# Designing a minibinder for a Thermomonosporaceae thioesterase domain

The target is a thioesterase domain-containing protein from Thermomonosporaceae, possibly one domain of a longer chain. The site brings together its N-terminal helix, a nearby loop and its C-terminal end.

Target sequence: MSVEAEAAELWNTLSGAELIQAIADGRFPEISDVNTHIGQVLVTAEPGRVEISWTPDEKLCNPGGTVHGGYIAMILDNAVCLAGASTCERFMPMLTLNLNVDYLRSVLAGQTYTVTGTCVHPGRTRMVSNAVITDAAGRPAAQASASVLPNKAFAR

The binder has 71 residues and faces this site mainly with its first two helices.

Starting binder: GPTDSPEVLDLISAVAKVFAPSGMTKPQAFFFAYIIARITLKGQNYTYSDIQQISDALYEKYKKDKKELEN

Modelled complex:
Amino acid sequence: MSVEAEAAELWNTLSGAELIQAIADGRFPEISDVNTHIGQVLVTAEPGRVEISWTPDEKLCNPGGTVHGGYIAMILDNAVCLAGASTCERFMPMLTLNLNVDYLRSVLAGQTYTVTGTCVHPGRTRMVSNAVITDAAGRPAAQASASVLPNKAFAR
Amino acid sequence: GPTDSPEVLDLISAVAKVFAPSGMTKPQAFFFAYIIARITLKGQNYTYSDIQQISDALYEKYKKDKKELEN
């Protein structure tokens, strides 16, 4: 069975959390080139919670080695969307309705961060999720709150 | 184009077969066409047109497979 046929089977049978974990485990292909570009590495997914490992490359930085705030917002957006998707019976890509980001400490290239997304309200028409980026010492570097919703184009 | 490749056509057929019993929407066809392109055209500059061509062929194959199951 081809990788693509196995992916189609998993798409039709796994829960949202299980499909995200399949991506993390290499059992399902990475779904977007942008995730590869920013260096997102999925680690774990369970209903309502996802964990990402992130070691930003210098190409993401402003002058002086601090990561551009737009990329920080992008990985936080990924985390809030994945957290919402992880609560669904089947995986659905999410649409972000709003994203509010607090930038707390500089994020530095070459350092490894943990990005944790948590869905705090898995509503049927609006989900509310939070995300936080923490450094190796457990200190928060940035956080976000968001409202997201499932992309109806993928409804079954 | 991309649908001249026997590898791409084999993958189209494999994916269409999985979806024939359950149904496939056009956005799902495009999503899986993107996956096919990422894997088979890895390291190449594939275009939106390449993905659209794979998507159209995938959806057509799915429709044929679905009709065969109904008969």
């Amino acid at each position: 069975m081809s990788v693509e046929a196995e992916a189609a089977e998993l798409w039709n049978t796994l829960s949202g959390a299980e499909l995200i974990q399949a991506i993390a485990d290499g059992r399902f292909p990475e779904i977007s080139d942008v995730n590869t570009h920013i260096g997102q590495v999925l680690v774990t997914a369970e209903p309502g919670r996802v964990e990402i490992s992130w070691t930003p490359d210098e190409k993401l930085c402003n002058p002086g080695g601090t990561v551009h705030g737009g990329y920080i917002a992008m990985i936080l957006d990924n985390a809030v969307c994945l957290a919402g998707a992880s609560t669904c019976e089947r995986f659905m890509p999410m649409l972000t309705l709003n994203l509010n980001v607090d930038y707390l400490r500089s994020v530095l290239a070459g350092q490894t961060y943990t990005v944790t997304g948590t869905c705090v309200h898995p509503g049927r028409t609006r989900m509310v999720s939070n995300a936080v980026i923490t450094d190796a010492a457990g200190r928060p570097a940035a956080q976000a709150s968001a409202s997201v919703l499932p992309n109806k184009a993928f409804a079954r | 184009g991309p649908t001249d490749s026997p590898e791409v056509l084999d993958l189209i057929s494999a994916v269409a077969k999985v979806f024939a019993p359950s149904g496939m929407t056009k956005p799902q066809a495009f999503f899986f066409a993107y996956i096919i392109a990422r894997i088979t055209l890895k390291g190449q500059n594939y275009t939106y047109s390449d993905i659209q061509q794979i998507s159209d062929a995938l959806y057509e194959k799915y429709k044929k497979d679905k009709k065969e199951l109904e008969n």

Structures and outcomes alike are computed, so every change in binding here is a prediction and not a measurement. Each design edits the best binder so far, called the incumbent.

## The two helices against the target

What happens with valine 15 to asparagine, serine 22 to lysine and arginine 38 to tyrosine?

Result: The combination is predicted to be damaging, and yields no reliable pose. In the incumbent, Val15 rests against target Glu4, and Arg38 forms a salt bridge with target Asp33. Losing that charge pair may contribute, though the edits cannot be separated.

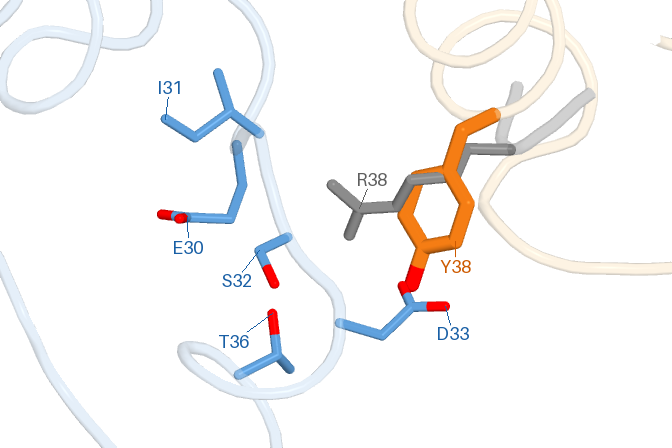
Arginine 38 (gray) to tyrosine (orange), laid onto the earlier pose, with target Glu30, Ile31 and Asp33 in blue. Dashes in these pictures mark polar contacts in a single prediction; the text counts only contacts that most of the models share.

How do phenylalanine 31 to tyrosine and phenylalanine 32 to methionine fare in helix 2?

Result: This design is inferior by the score, and its placement is uncertain. Both original rings touch target Trp11, so the pair of edits may disturb an aromatic cluster.

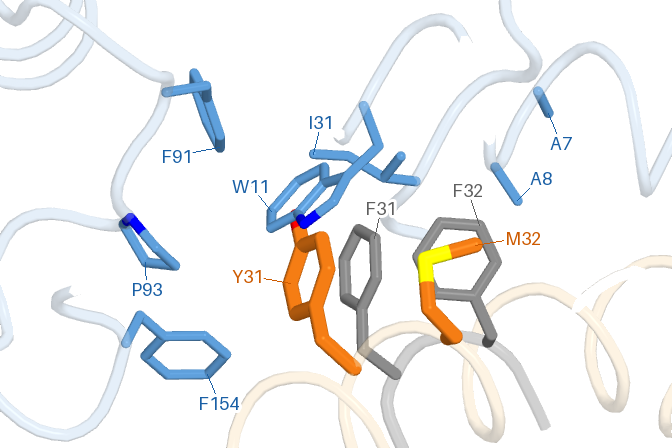
Phenylalanine 31 to tyrosine and phenylalanine 32 to methionine, near target Ala8, Trp11 and Phe154.

What about leucine 11 to tyrosine and proline 27 to phenylalanine?

Result: The edits are predicted to be tolerated, but the incumbent stays. Binder Tyr11 keeps target Glu4 and also reaches Ser2, while binder Phe27 meets target Ala153 as proline does. The added bulk brings no evident benefit.

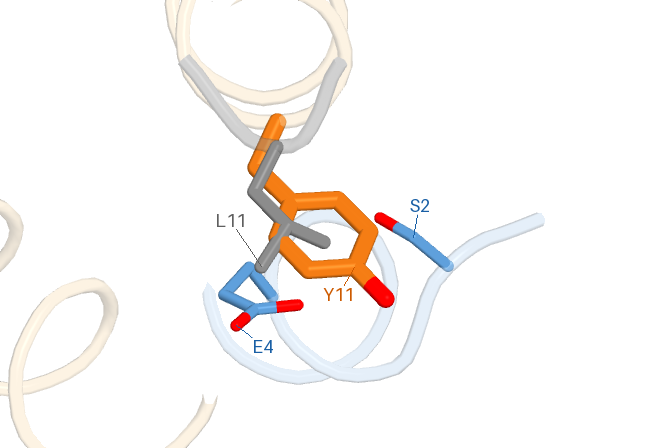
Leucine 11 to tyrosine, beside target Ser2 and Glu4.

What follows from valine 18 to leucine and phenylalanine 32 to tyrosine?

Result: By the score, the design is inferior, and no dependable pose emerges. The incumbent's Val18 and Phe32 both lie against target Ala8, where larger side chains may fit poorly.

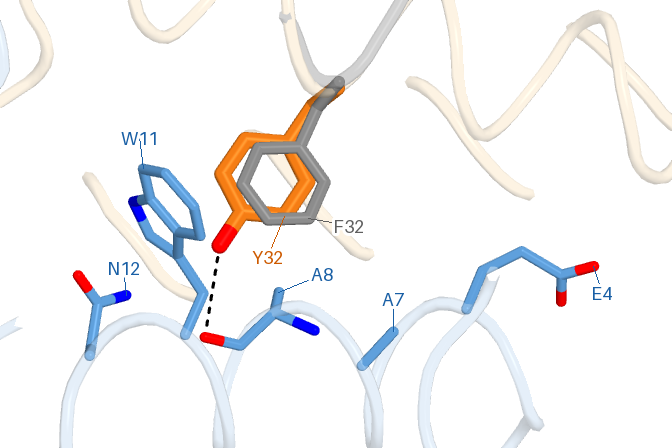
Phenylalanine 32 to tyrosine, near target Ala7, Ala8 and Trp11.

How does helix 1 take leucine 11 to tyrosine, valine 18 to tyrosine and phenylalanine 19 to histidine?

Result: Together they are predicted to be damaging, and the binder cannot be placed reliably. Its Tyr11 is tolerated in an earlier design, so suspicion falls on replacing Val18 and Phe19, which cover the target helix from Ala5 to Asn12.

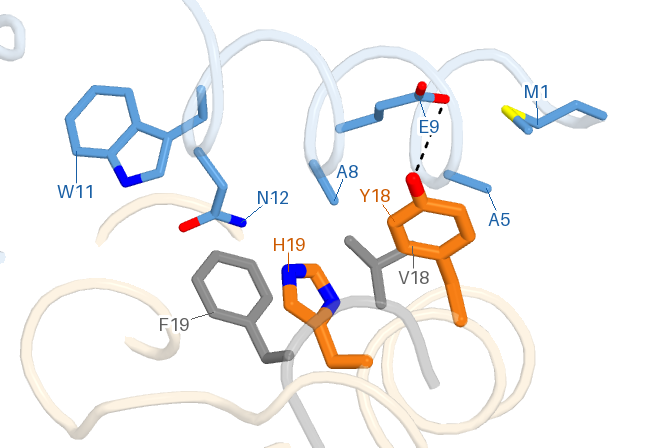
Valine 18 to tyrosine and phenylalanine 19 to histidine, facing target Ala8, Glu9, Trp11 and Asn12.

What comes of glutamine 28 to glutamate, arginine 38 to lysine and glutamine 44 to glutamate?

Result: This design is far superior by the score and becomes the incumbent. Where binder Gln28 only grazes the target, Glu28 hydrogen-bonds to its Trp11, lies against Phe154 and forms a salt bridge with Arg156. That arginine also gains contacts with binder Thr25 and the Gly23 backbone. Binder Lys38 keeps the bridge to target Asp33, and binder Glu44 makes no lasting contact. The new charge at 28 seems the likeliest cause, though this design does not isolate it.

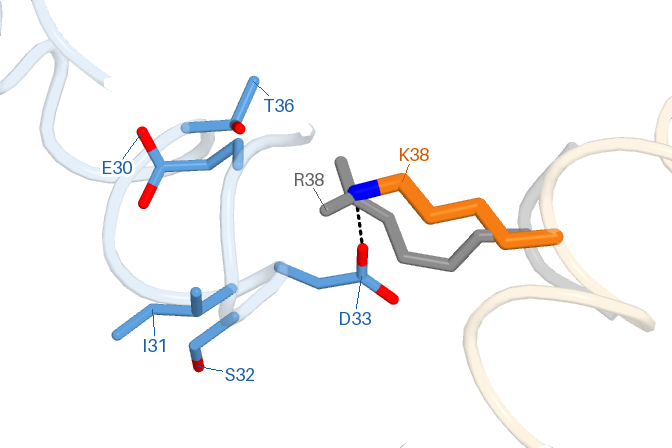
Arginine 38 to lysine, near target Glu30, Ile31 and Asp33.

## Around the target's Trp11 and C-terminal end

What is the effect of phenylalanine 19 to histidine and phenylalanine 32 to glycine?

Result: The pair is predicted to be severely damaging, with no trustworthy pose. Both phenylalanines cover target Ala8 and Trp11, which a polar ring and a residue without a side chain probably cannot do as well.

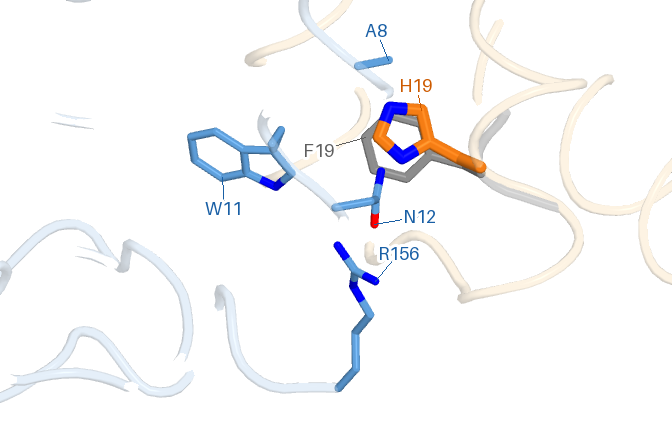
Phenylalanine 19 to histidine, laid onto the earlier pose beside target Ala8, Trp11, Asn12 and Arg156.

How do valine 18 to tryptophan, threonine 25 to glutamate and phenylalanine 31 to tyrosine compare?

Result: The score marks them as far inferior. Binder Trp18 adds a hydrogen bond to the backbone of target Ala8, and binder Tyr31 stays on target Trp11. However, binder Glu25 gives up threonine's contacts with target Phe154 and Arg156, and binder Gly23 loses its bond to that arginine. The loosened loop may outweigh the gain.

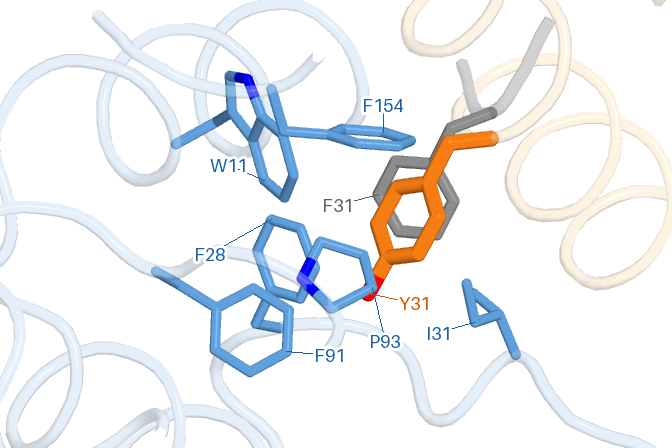
Phenylalanine 31 to tyrosine, among target Trp11, Phe28, Ile31 and Phe154.

What about phenylalanine 19 to valine with lysine 38 to leucine?

Result: These edits are predicted to be very damaging, and the pose is unresolved. Valine probably cannot span target Ala8, Trp11, Asn12 and Arg156 as the ring does, and leucine has no charge to offer target Asp33.

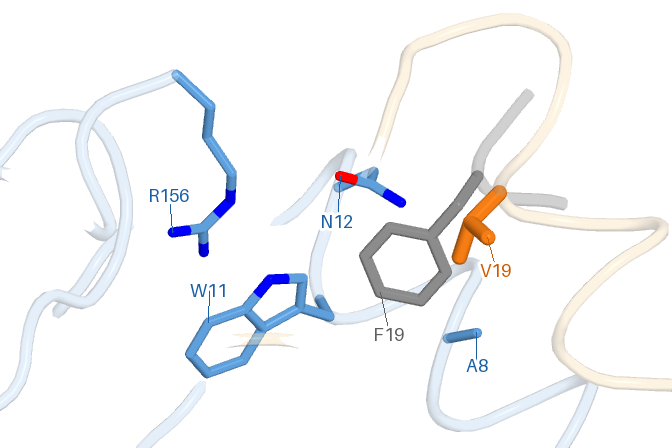
Phenylalanine 19 to valine, near target Ala8, Trp11, Asn12 and Arg156.

What do methionine 24 to tryptophan and glutamate 28 to glutamine do?

Result: The design is far inferior by the score. Binder Trp24 finds no stable partner. Binder Gln28 bonds to the backbone of target Phe154, but the links to target Trp11 and Arg156 disappear, suggesting that the charge matters.

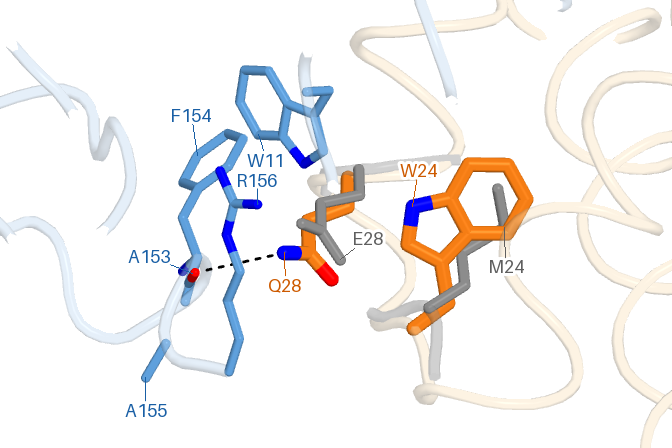
Glutamate 28 to glutamine and methionine 24 to tryptophan, with target Trp11, Phe154 and Arg156.

And if glutamate 28 to glutamine comes with threonine 25 to serine?

Result: This too is predicted to be strongly damaging. Binder Ser25 bonds to the backbone of target Ala153 but no longer rests on Phe154 or Arg156, and binder Gln28 again lacks the salt bridge. Two large setbacks sharing an edit point to the glutamate, though neither tests it alone.

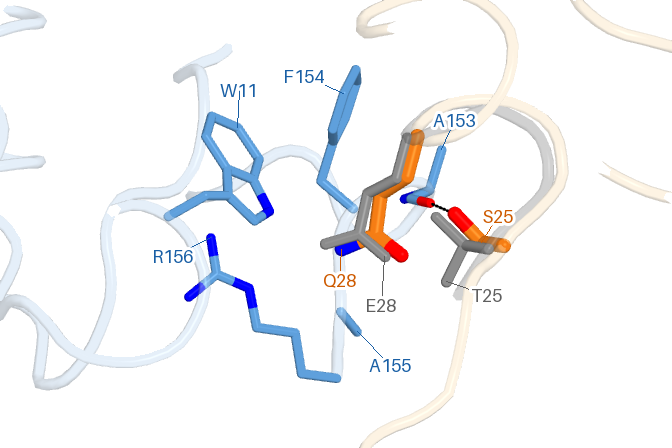
Glutamate 28 to glutamine and threonine 25 to serine, with target Trp11, Ala153, Phe154 and Arg156.

How do alanine 14 to asparagine, phenylalanine 19 to histidine and proline 27 to valine fare?

Result: By the score, they are far inferior. Binder Asn14 gains a hydrogen bond to target Ser2, and binder Val27 keeps proline's contacts. Binder His19 bonds to target Asn12 but leaves Trp11 and Arg156. The new polar contacts apparently do not make up for the lost packing.

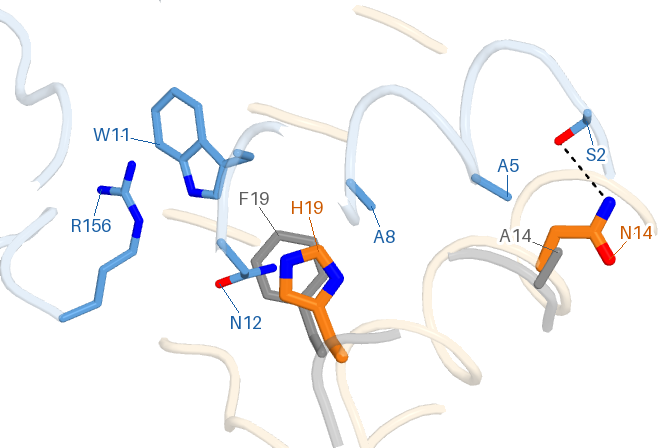
Phenylalanine 19 to histidine and alanine 14 to asparagine, near target Ser2, Trp11 and Asn12.

What follows from valine 18 to asparagine and threonine 25 to leucine?

Result: The change is predicted to be highly damaging. Binder Asn18 still meets target Ala8 and Glu9, but binder Leu25 loses target Arg156. The bond from binder Gly23 to that arginine also goes, as do the contacts of binder Ile36 and Thr40 with target Glu4. Threonine may help hold the loop in shape.

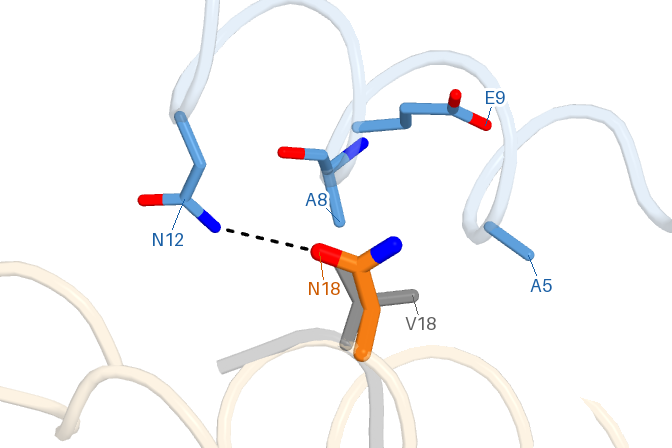
Valine 18 to asparagine, facing target Ala5, Ala8, Glu9 and Asn12.

## Along helix 2 and its neighbours

What happens with proline 27 to alanine and tyrosine 34 to glutamine?

Result: The pair is predicted to be advantageous, and both edits enter the incumbent. Binder Ala27 keeps target Ala153 and Phe154, while position 34 trades a hydrogen bond with target Asp33 for contact with target Ile31. Binder Phe31 regains target Phe154, and binder Ile35 reaches target Glu4 and Pro29. The helix may settle more closely, but neither edit can be credited alone.

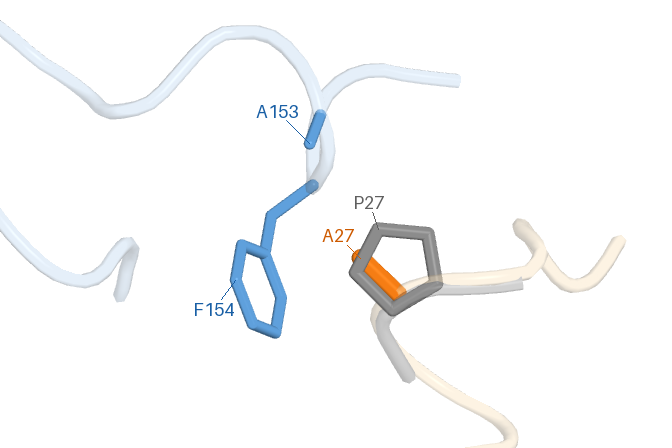
Proline 27 to alanine, beside target Ala153 and Phe154.

What about serine 22 to glycine, phenylalanine 31 to tyrosine and threonine 40 to lysine?

Result: The design is about level by the score, so the incumbent stays. Binder Tyr31 keeps phenylalanine's partners, and Gly22 remains peripheral. Binder Lys40 loses threonine's hydrogen bond to target Glu4 at no evident cost.

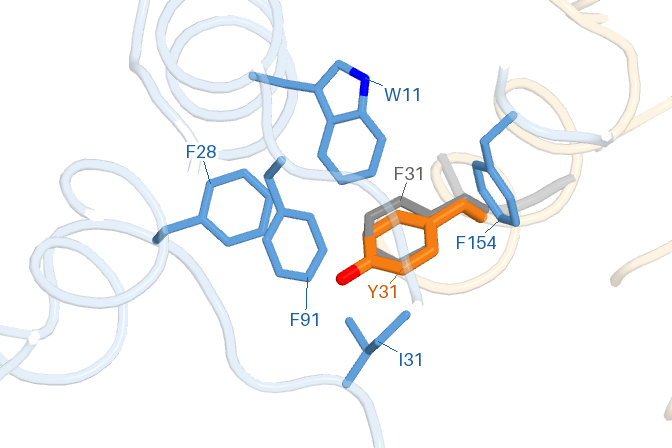
Phenylalanine 31 to tyrosine, near target Trp11, Phe28, Ile31 and Phe154.

What comes of phenylalanine 19 to threonine, phenylalanine 31 to glutamate and phenylalanine 32 to tryptophan?

Result: The set is predicted to be severely damaging, and gives no credible pose. The rings around target Trp11 give way to a small polar group, a charge and a bulkier ring, any of which might disrupt this hydrophobic patch.

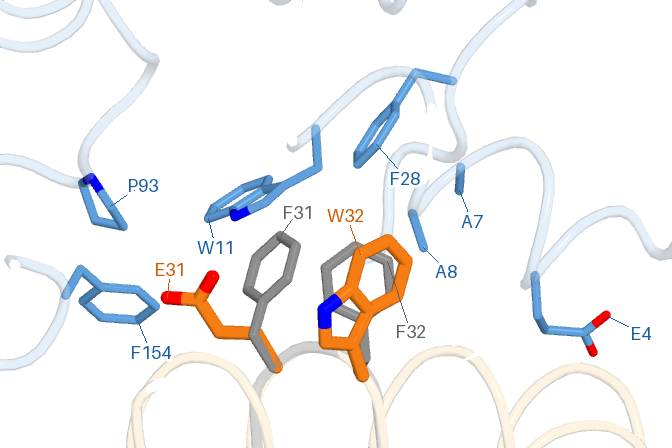
Phenylalanine 32 to tryptophan and phenylalanine 31 to glutamate, laid onto the earlier pose near target Trp11, Phe28 and Phe154.

How do serine 22 to glycine and phenylalanine 31 to tyrosine do by themselves?

Result: They are predicted to be tolerated, without displacing the incumbent. Binder Tyr31 again meets target Trp11, Phe28, Ile31 and Phe154. The outcome is similar with threonine or lysine at binder position 40, so its hydrogen bond seems dispensable.

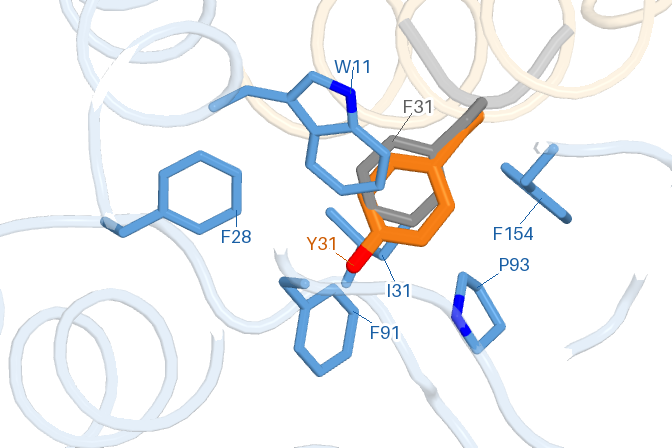
Phenylalanine 31 to tyrosine, with target Trp11, Phe28, Ile31, Phe91, Pro93 and Phe154.

And phenylalanine 31 to tyrosine with glutamate 44 to glutamine?

Result: The score is essentially unchanged, and the incumbent holds. The ring keeps its partners, and binder position 44 stays clear of the target. Since binder Tyr31 is repeatedly tolerated, the earlier setbacks containing it more likely stem from its companion edits, although the backgrounds differ.

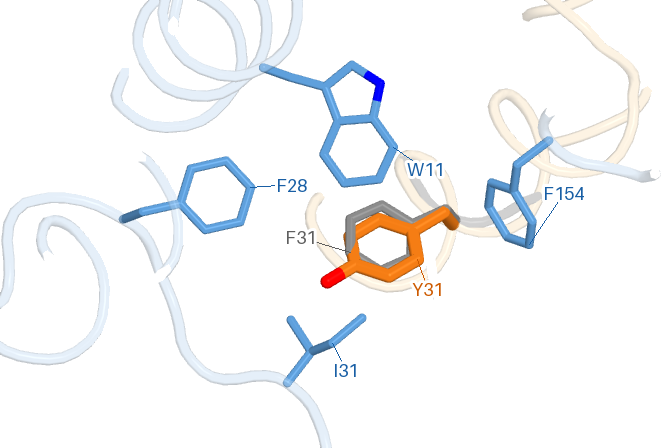
Phenylalanine 31 to tyrosine, beside target Trp11, Phe28, Ile31 and Phe154.

## The whole interface

The best design is far superior to the start by the score, and its interface is predicted with confidence. It carries proline 27 to alanine, glutamine 28 to glutamate, tyrosine 34 to glutamine, arginine 38 to lysine and glutamine 44 to glutamate.

Final binder: GPTDSPEVLDLISAVAKVFAPSGMTKAEAFFFAQIIAKITLKGENYTYSDIQQISDALYEKYKKDKKELEN

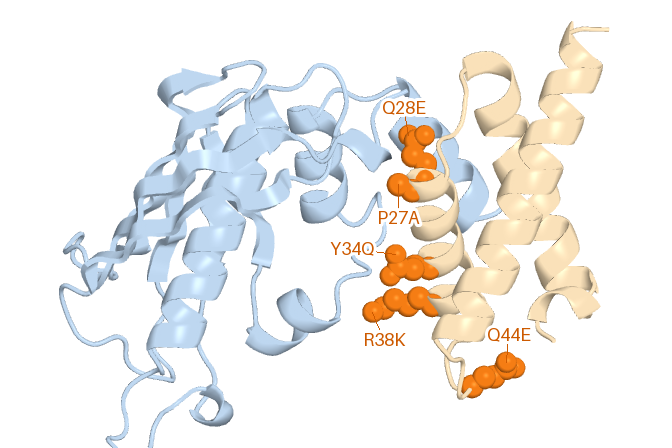
The final complex, with the target pale blue, the binder pale orange and side chains that differ from the start as orange spheres.

The predictions favor an aromatic core around target Trp11, with phenylalanine at binder positions 19 and 32 and phenylalanine or tyrosine at 31. Beside it, they favor binder Glu28, Thr25 and the Gly23 backbone converging on target Arg156. The best design also keeps a compact Val18 against the target helix and a positive charge at binder position 38 facing target Asp33. Binder Ala27 and Gln34 are favored as a pair.

Binder positions 11, 22, 40 and 44 appear more forgiving. The changes to avoid, all inferred from combined edits, are smaller or polar side chains at 19, replacements for Phe32, Val18 or Thr25, and loss of the charge at 28 or 38. In these predictions, an extra hydrogen bond at the edge does not compensate for lost contact with target Trp11 and Arg156.